A binder for this site has to cover exposed aliphatic and aromatic side chains while also satisfying the hydroxyls, amides and charged groups scattered among them. Shielding a greasy surface from water is favorable, but burying a polar group without a partner is costly. The target is a cytochrome c domain-containing protein from an unclassified Halothiobacillus, and the sequence may represent just one domain of it.

Target sequence: MIVADANIGFGHALFSSCAVCHGANGEGAKLLNAPKLSGLPVSATTSMLEMYKAGKQLGPYSYVMAAQAKYLTPDEIRDLAAYISQMNVPGAHNNMAQTE

The starting design is an 82-residue minibinder: GPSFSEEEAREIVDLVRRWFRSNKRQIEIRVERRREQGASDDDLEQFMKRNRARMKAMFAEFAKLFPELRDELAEIFDEFLQ

Predicted structure:
């Protein structure tokens, strides 16, 4: 189903847990090598969360992201991805594949 | 586990505590909104079961990643998961 069915309010609420590691505005943080999320396309966020949900391991922090993603439903991933795509913190975020 | 200073250890424990606190808060918000939208008691029960499982999984991974902080993390676990 396309982004138009997403519940942005649920995505916002879900993001509050992501913000602990990725920053309140999705700007990223160095402590756990949390990449910038703000403004990522829906497809990029969805693909990465589904990879983590399937157990893909990209580094030592992959297990934390896998645990985070394991119990997200497709609807929750859709809602979260939609919220993230609306965030607009300036800056580069071409390192999703290199970090968790 | 990674090597870290005493200050970094405090930052990690605070981060983990904030994750559990914010996770509980967002669950409460979403339960309320699902009730307003007519979710059945069964739907809400399954929602809560999944989120408890996620919290347990997150604790397990934090404990594996930071074994030196086991006691501090166990206190957090007891606070949020009994």
């Amino acid at each position: 189903m396309i982004v138009a069915d997403a519940n942005i309010g649920f995505g916002h609420a879900l993001f509050s847990s992501c913000a602990v590691c990725h920053g309140a505005n999705g700007e990223g943080a160095k402590l756990l090598n949390a990449p910038k999320l703000s403004g990522l396309p829906v497809s990029a966020t969805t693909s990465m969360l589904e990879m983590y949900k399937a157990g893909k391991q990209l580094g030592p922090y992959s297990y934390v992201m896998a645990a985070q993603a394991k119990y997200l439903t497709p609807d929750e991933i859709r809602d979260l991805a939609a919220y993230i795509s609306q965030m607009n913190v300036p800056g580069a975020h071409n390192n999703m594949a290199q970090t968790e | 586990g990674p090597s870290f200073s005493e200050e970094e250890a405090r930052e990690i424990v605070d981060l983990v505590r904030r994750w559990f606190r914010s996770n509980k808060r967002q669950i409460e918000i979403r339960v309320e909104r699902r009730r307003e939208q007519g979710a059945s008691d069964d739907d809400l029960e399954q929602f809560m079961k999944r989120n408890r499982a996620r919290m347990k999984a997150m604790f397990a991974e934090f404990a594996k990643l930071f074994p030196e902080l086991r006691d501090e993390l166990a206190e957090i676990f007891d606070e949020f998961l009994q």

All structures here are modeled, so every effect on binding is a prediction and not a measurement.

The binder presents two helices. On helix 1, I12, L15, R18 and W19 cover the region around target V20, C21, L31 and L32, while Q26, R30 and R33 reach target F10, A13, L14 and E76. Helix 2 runs from target Y71 past Q68, A67 and V64 to Y63 and Y61. Each candidate is made from the current lead and compared with it, and its mutations are kept only if it takes over that role.

The first candidate carries N23S, Q26R and R30Q on helix 1 and is predicted to bind more tightly than the starting design. Binder S23 hydrogen-bonds to target S17, which the asparagine only grazed, and binder W19 gains a bond to the backbone of S17. Binder R26 keeps the packing against target A13 and L14, while position 30 gives up its contacts, including a salt bridge to target E76. The new hydrogen bonds may outweigh that loss. This becomes the current lead.

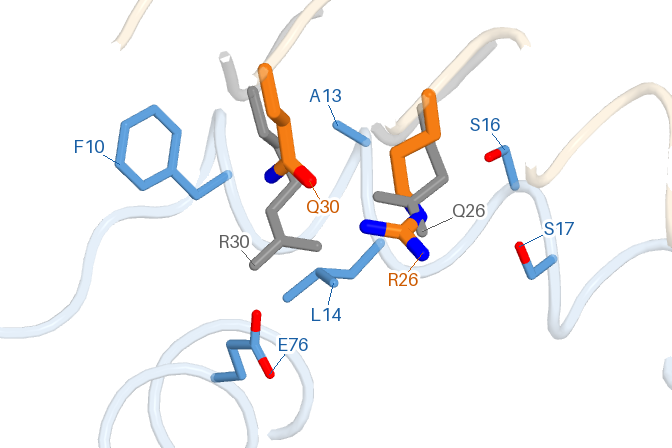
Q26R and R30Q, with old side chains in gray, new ones in orange, and target residues including A13, L14, S17 and E76 in blue. Dashes in these pictures mark polar contacts in a single prediction; only those that persist from model to model count as bonds in the text.

With S22A, D42A and L65H, predicted binding is much weaker. Alanine lacks the hydroxyl that linked binder S22 to the backbone of target S16, and binder H65 rests on target Y63 instead of Y61 and V64. Binder position 42 has no stable contact either way. The binder shifts and loses the recently gained bonds to target S17, which may explain the decline.

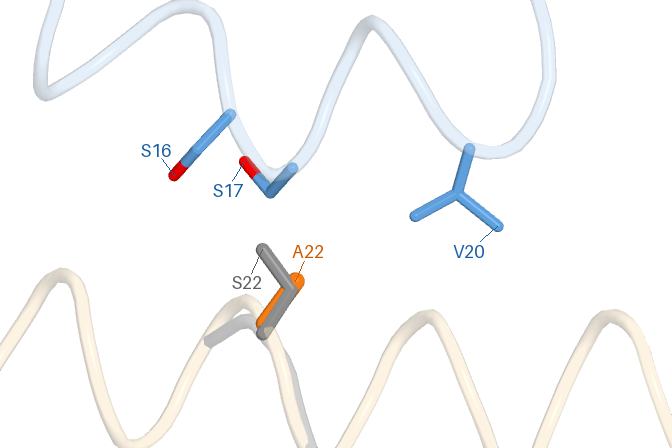
S22A beside target S16, S17 and V20.

L15V, E61S and L65Y make a far poorer predicted binder. In the current lead, L15 nestles among target V20, C21, L31 and L32, while binder E61 and L65 cover target Y61, Y63 and V64. Valine may be too short to fill the leucine's place, but the candidate cannot be placed reliably on the target, so its contacts are unknown.

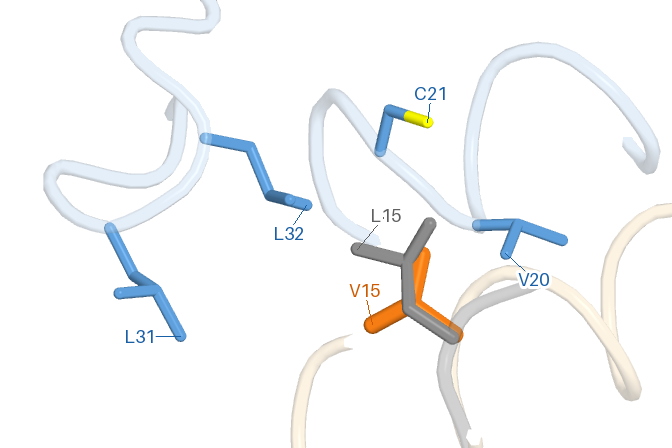
L15V among target V20, C21, L31 and L32.

Next come W19L, R50G and M58E, and computed binding goes up. Binder L19 keeps only the tryptophan's contact with target V20, and G50 surrenders the arginine's bonds to target Y71 and E76. Binder E58, however, hydrogen-bonds to target Q68, where methionine only packed. The binder repositions, and its R26 reaches target S17 and the backbone of Q68. Removing bulk plausibly allows this polar pairing. All three mutations pass into the current lead.

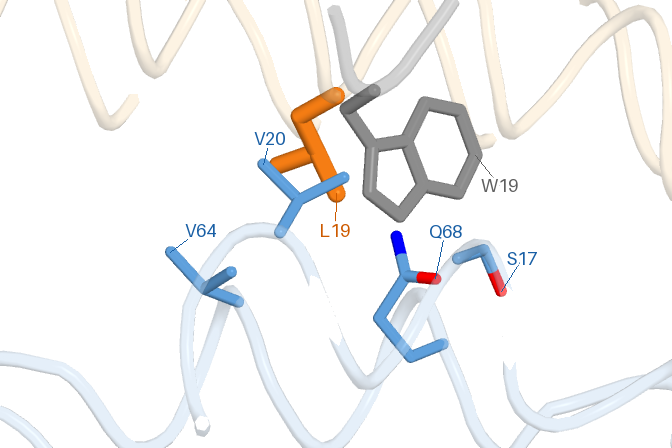
W19L with target S17, V20, V64 and Q68.

The candidate with E11R, L15A and E61R is predicted to bind much more weakly, and it yields no trustworthy model of the complex. Alanine removes most of the side chain that covered target C21, L31 and L32. The charge reversals, near target L31 and Y63 respectively, could also contribute.

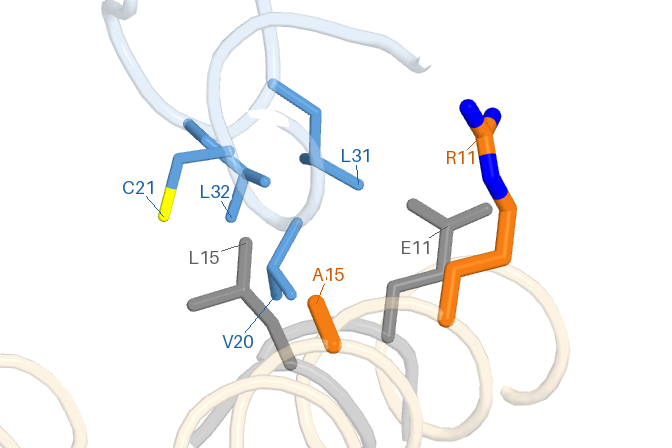
L15A and E11R near target V20, C21, L31 and L32.

After E11D, R18K and R26E, computed binding goes down sharply, and the binder's placement is uncertain. The first two mutations preserve charge near target L31 and V20. The third removes an arginine that bonded to target S17 and the backbone of Q68. Glutamate cannot donate a hydrogen bond to a backbone carbonyl, making it a reasonable suspect.

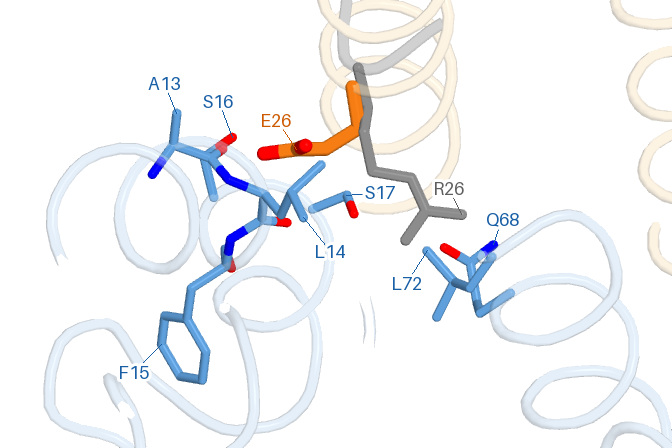
R26E, laid onto the earlier design's pose, with target L14, S17, Q68 and L72.

Combining I12V, L19F and F62Y leaves predicted binding far weaker. The original side chains make nonpolar contacts with target L31, V20 and V64, respectively. No dependable arrangement emerges for the replacements, so one can only infer that lost reach, a bulkier ring or an added hydroxyl fits this surface poorly.

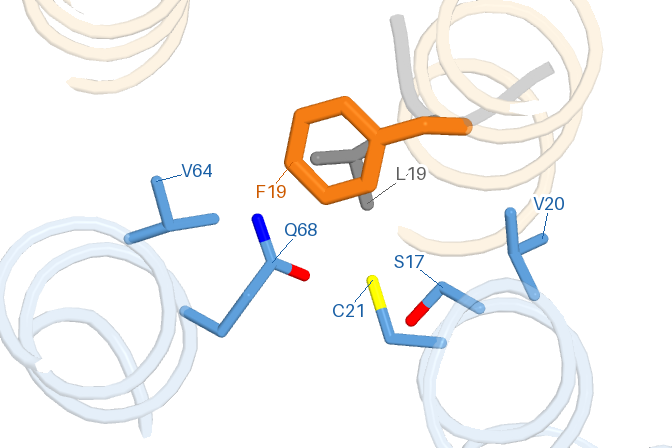
L19F beside target S17, V20, C21, V64 and Q68.

R18E, E58R and L65F give a much poorer predicted binder, again without a clear binding mode. Binder R18 lies against target V20 in the current lead, and binder L65 against target Y61. Binder E58 bonds to target Q68, and arginine, a longer side chain that donates hydrogen bonds where glutamate accepts them, is unlikely to reproduce that pairing.

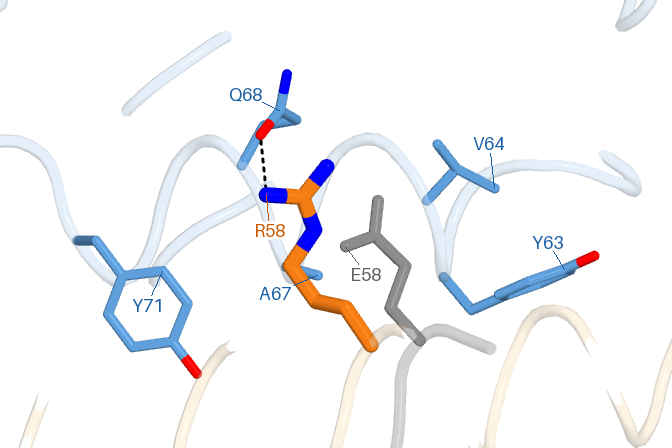
E58R with target Y63, V64, A67, Q68 and Y71.

Introducing F47Y, A57G and F66P sends computed binding steeply down. The mutations alter binder residues that met target Y71, brushed target Y63 and covered target L32, in that order. Glycine can loosen helix 2 and proline restricts the following loop, but the modeled complex is too uncertain to separate backbone effects from lost packing.

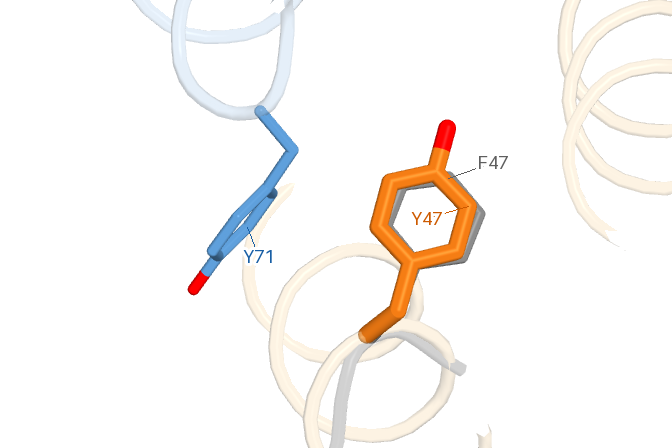
F47Y, laid onto the earlier design's pose, next to target Y71.

A candidate bearing Q30K, F47W and R54W is predicted to bind far more weakly. Binder K30 gains a salt bridge to target E76 and a bond to the backbone of target Y71, yet binder R34 and R26 lose their own bonds to the target backbone. Binder W47 leaves target Y71, and W54 keeps that ring but loses target A67. A new salt bridge apparently cannot repay so much disruption around it.

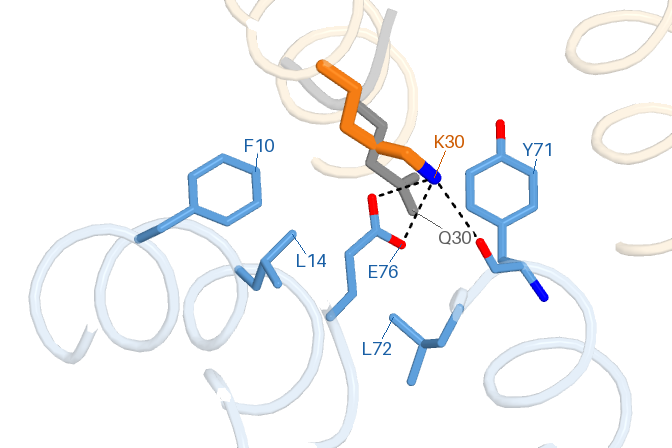
Q30K with target F10, L14, Y71, L72 and E76.

With R26T, F47I and G50I, predicted binding is much weaker. Binder T26 still bonds to target S17 but no longer reaches target L14 or Q68. Binder I50 picks up target Y71 as I47 lets go of it, and binder R34 loses its bonds to target Y71 and E76. New bonds from binder S22 to target S17 seem a poor substitute for what the arginines supplied.

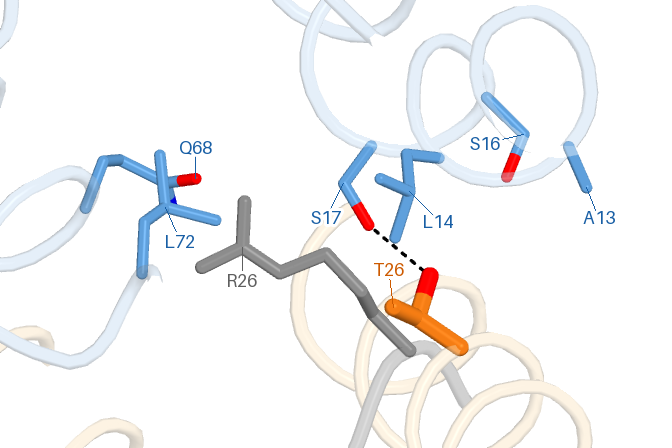
R26T near target A13, L14, S17 and Q68.

For I12L, E58L and E61D, computed binding goes down a long way. Binder L58 lies against target Y63, V64 and A67 but cannot hydrogen-bond to Q68. Binder L12 slips off target L31, while D61 stays on target Y63. Elsewhere, binder L19 and L65 lose packing, and binder R54 approaches the like charge of target K70. Extra hydrophobic contact in one place seems to come with a worse fit overall.

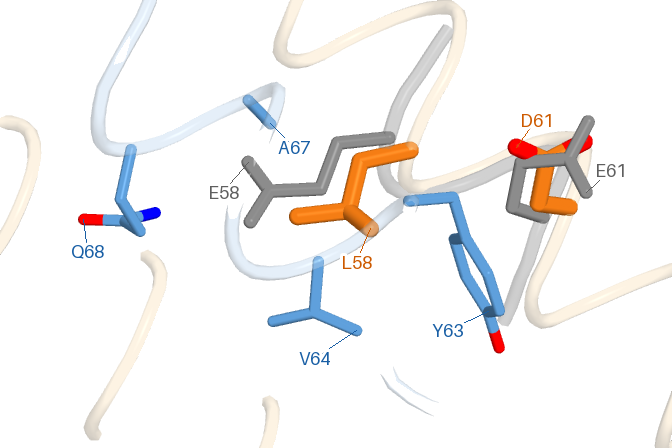
E58L and E61D with target Y63, V64, A67 and Q68.

E11N, R18N and L19V, all on helix 1, produce a far poorer predicted binder. Binder N11 has no lasting contact, N18 touches target V20 and C21, and position 19 switches from target V20 to V64. As the binder moves, its I12 and L15 lose target L31 and C21, respectively, suggesting that the longer original side chains help hold this helix in register.

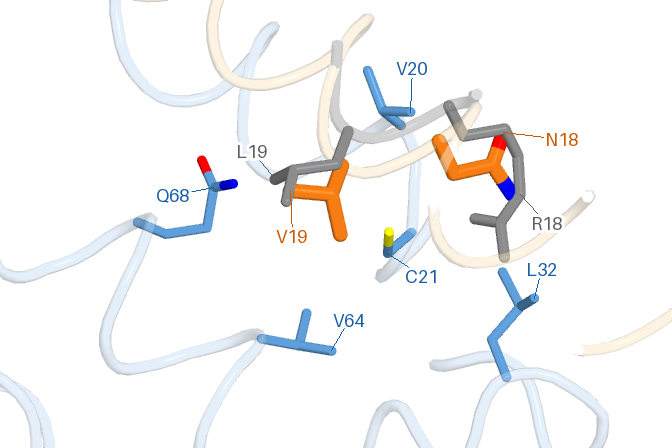
L19V and R18N near target V20, C21 and V64, with the old binder laid onto the new pose.

With L15I, R21E and E58M, the design is predicted to bind more weakly. Binder I15 retains target L32 but loses C21 and L31, a reminder that isomers with different branching pack differently. Restoring methionine at binder position 58 trades the bond to target Q68 for contact with target V64. Either could matter, whereas binder position 21 has no persistent partner before or after.

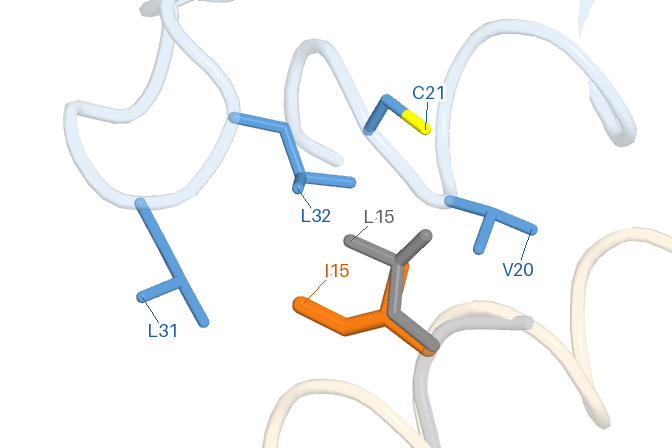
L15I among target V20, C21, L31 and L32.

When R18M, A57L and F62M are introduced, computed binding goes down sharply. The methionines keep their predecessors' partners, target V20 and V64, and binder L57 finds no regular partner where alanine skimmed target Y63. These local contacts do little to explain so large a drop. Elsewhere, binder L15 loses target C21, and binder R34 and F47 lose their links to target Y71, so the cost may be spread across the interface.

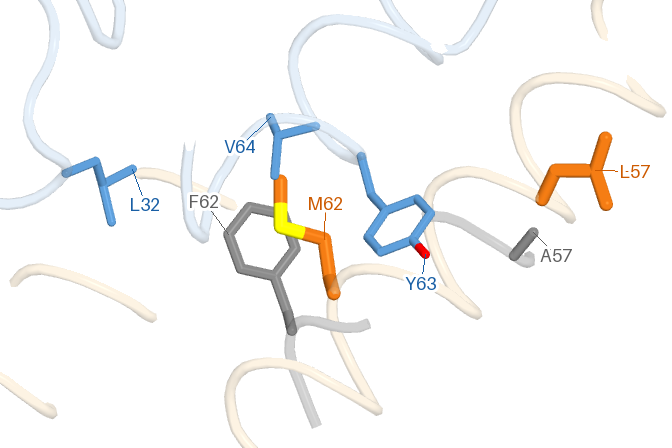
F62M and A57L with target L32, Y63 and V64.

With S22A, E61G and L65H, predicted binding is stronger. The backbone of binder G61 hydrogen-bonds to target Y63, which the glutamate merely rested on. Binder H65 bonds to the same tyrosine and spreads over target P60, Y61 and Y63, where leucine met only Y61. Binder F62 also gains target Y63, and A22 stays against target S17. S22A and L65H appeared earlier in a losing candidate, so context seems to matter: glycine may let the tyrosine come closer, or the intervening mutations may have positioned the helix differently. This candidate becomes the current lead.

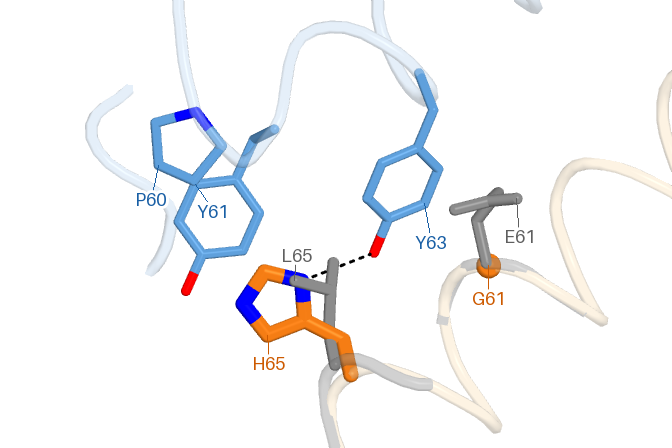
L65H and E61G with target P60, Y61 and Y63.

L15K, R18F and R34K make a far poorer predicted binder, whose position on the target is unresolved. Binder K15 would bring a charge into the nonpolar patch of target C21, L31 and L32, a likely penalty. The other mutations replace one arginine lying on target V20 and another bonded to target Y71 and E76.

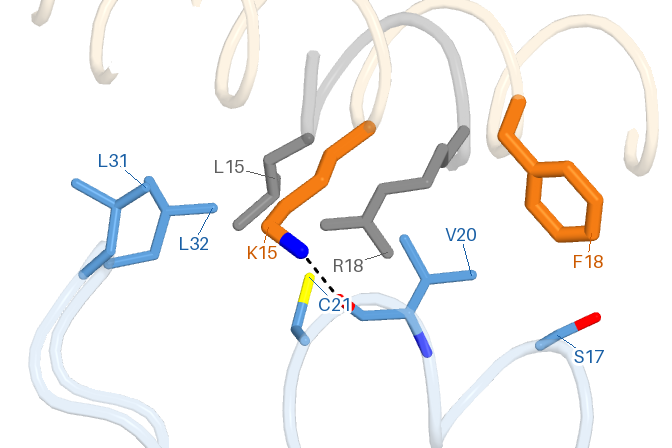
L15K and R18F near target V20, C21, L31 and L32.

The candidate carrying E11R, R54G and F62D is predicted to bind more weakly. Binder D62 hydrogen-bonds to target Y63 but no longer covers V64. Binder G54 gives up the arginine's bond to the backbone of target A67 and its packing on Y71, while binder position 11 loses a faint contact with target L31. Binder E58 also lets go of target Q68. Together, these losses probably outweigh the new bond.

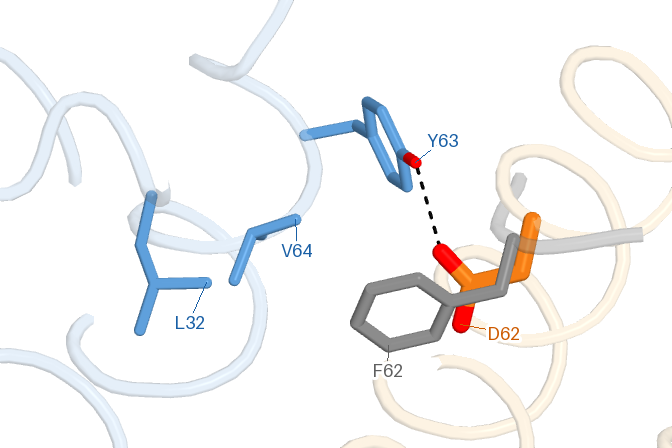
F62D beside target L32, Y63 and V64.

After R34K, F47V and N51L, predicted binding is much weaker. All three original side chains meet target Y71, with binder R34 also forming a salt bridge to target E76, and none of the replacements holds a lasting contact. Lysine keeps the charge but apparently lacks arginine's reach or bonding geometry. Binder R54, F62 and H65 lose contacts too, suggesting that helix 2 loosens along its length.

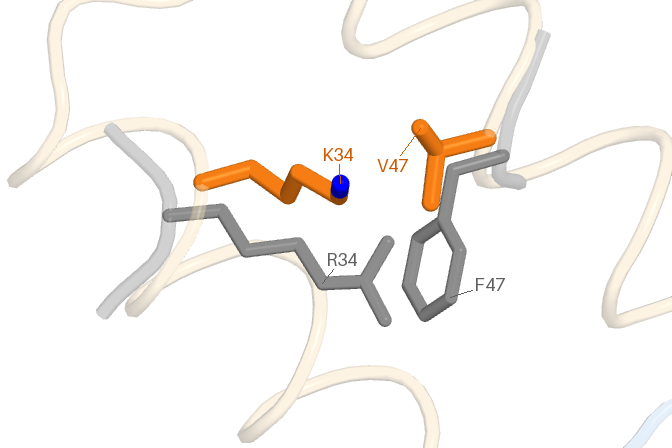
R34K and F47V, with the old binder laid onto the new pose and no target residue near enough to be drawn.

The best design overall is the lead established by S22A, E61G and L65H, which also inherits N23S, Q26R, R30Q, W19L, R50G and M58E. It is predicted to bind far more tightly than the starting design, and its interface is modeled with confidence.

Final sequence: GPSFSEEEAREIVDLVRRLFRASKRRIEIQVERRREQGASDDDLEQFMKGNRARMKAEFAGFAKHFPELRDELAEIFDEFLQ

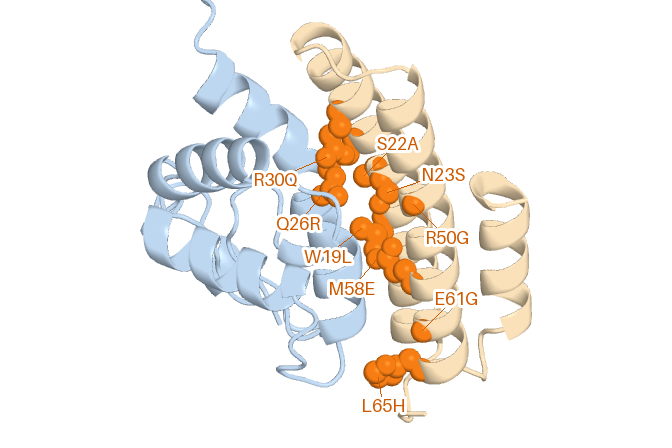
The whole final complex, with the target in pale blue, the binder in pale orange, and side chains that differ from the start as orange spheres.

The predictions favor closely fitted nonpolar contacts combined with specific polar anchors, although each position's role is inferred from mutations made in groups. On binder helix 1, they favor aliphatic I12, L15 and L19, alongside the long side chain of R18, to cover target V20, C21, L31 and L32. Further along, they favor long hydrogen-bond donors: binder R26 for target S17 and the backbone of Q68, and binder R34 for target E76 and the backbone of Y71, supported by the neutral amide of binder Q30.

On helix 2, the favored arrangement surrounds target Y71 with binder F47, N51 and R54, offers target Q68 an acceptor in binder E58, and covers target Y63 and V64 with the ring of binder F62. Glycine at binder position 61 and histidine at 65 together give target Y63 polar partners, while binder F66 in the following loop shields target L32. The predictions argue against shortening, rebranching or charging binder L15, replacing the anchoring arginines, making binder position 62 polar, or trading the hydrogen bond of binder E58 for extra hydrophobic contact.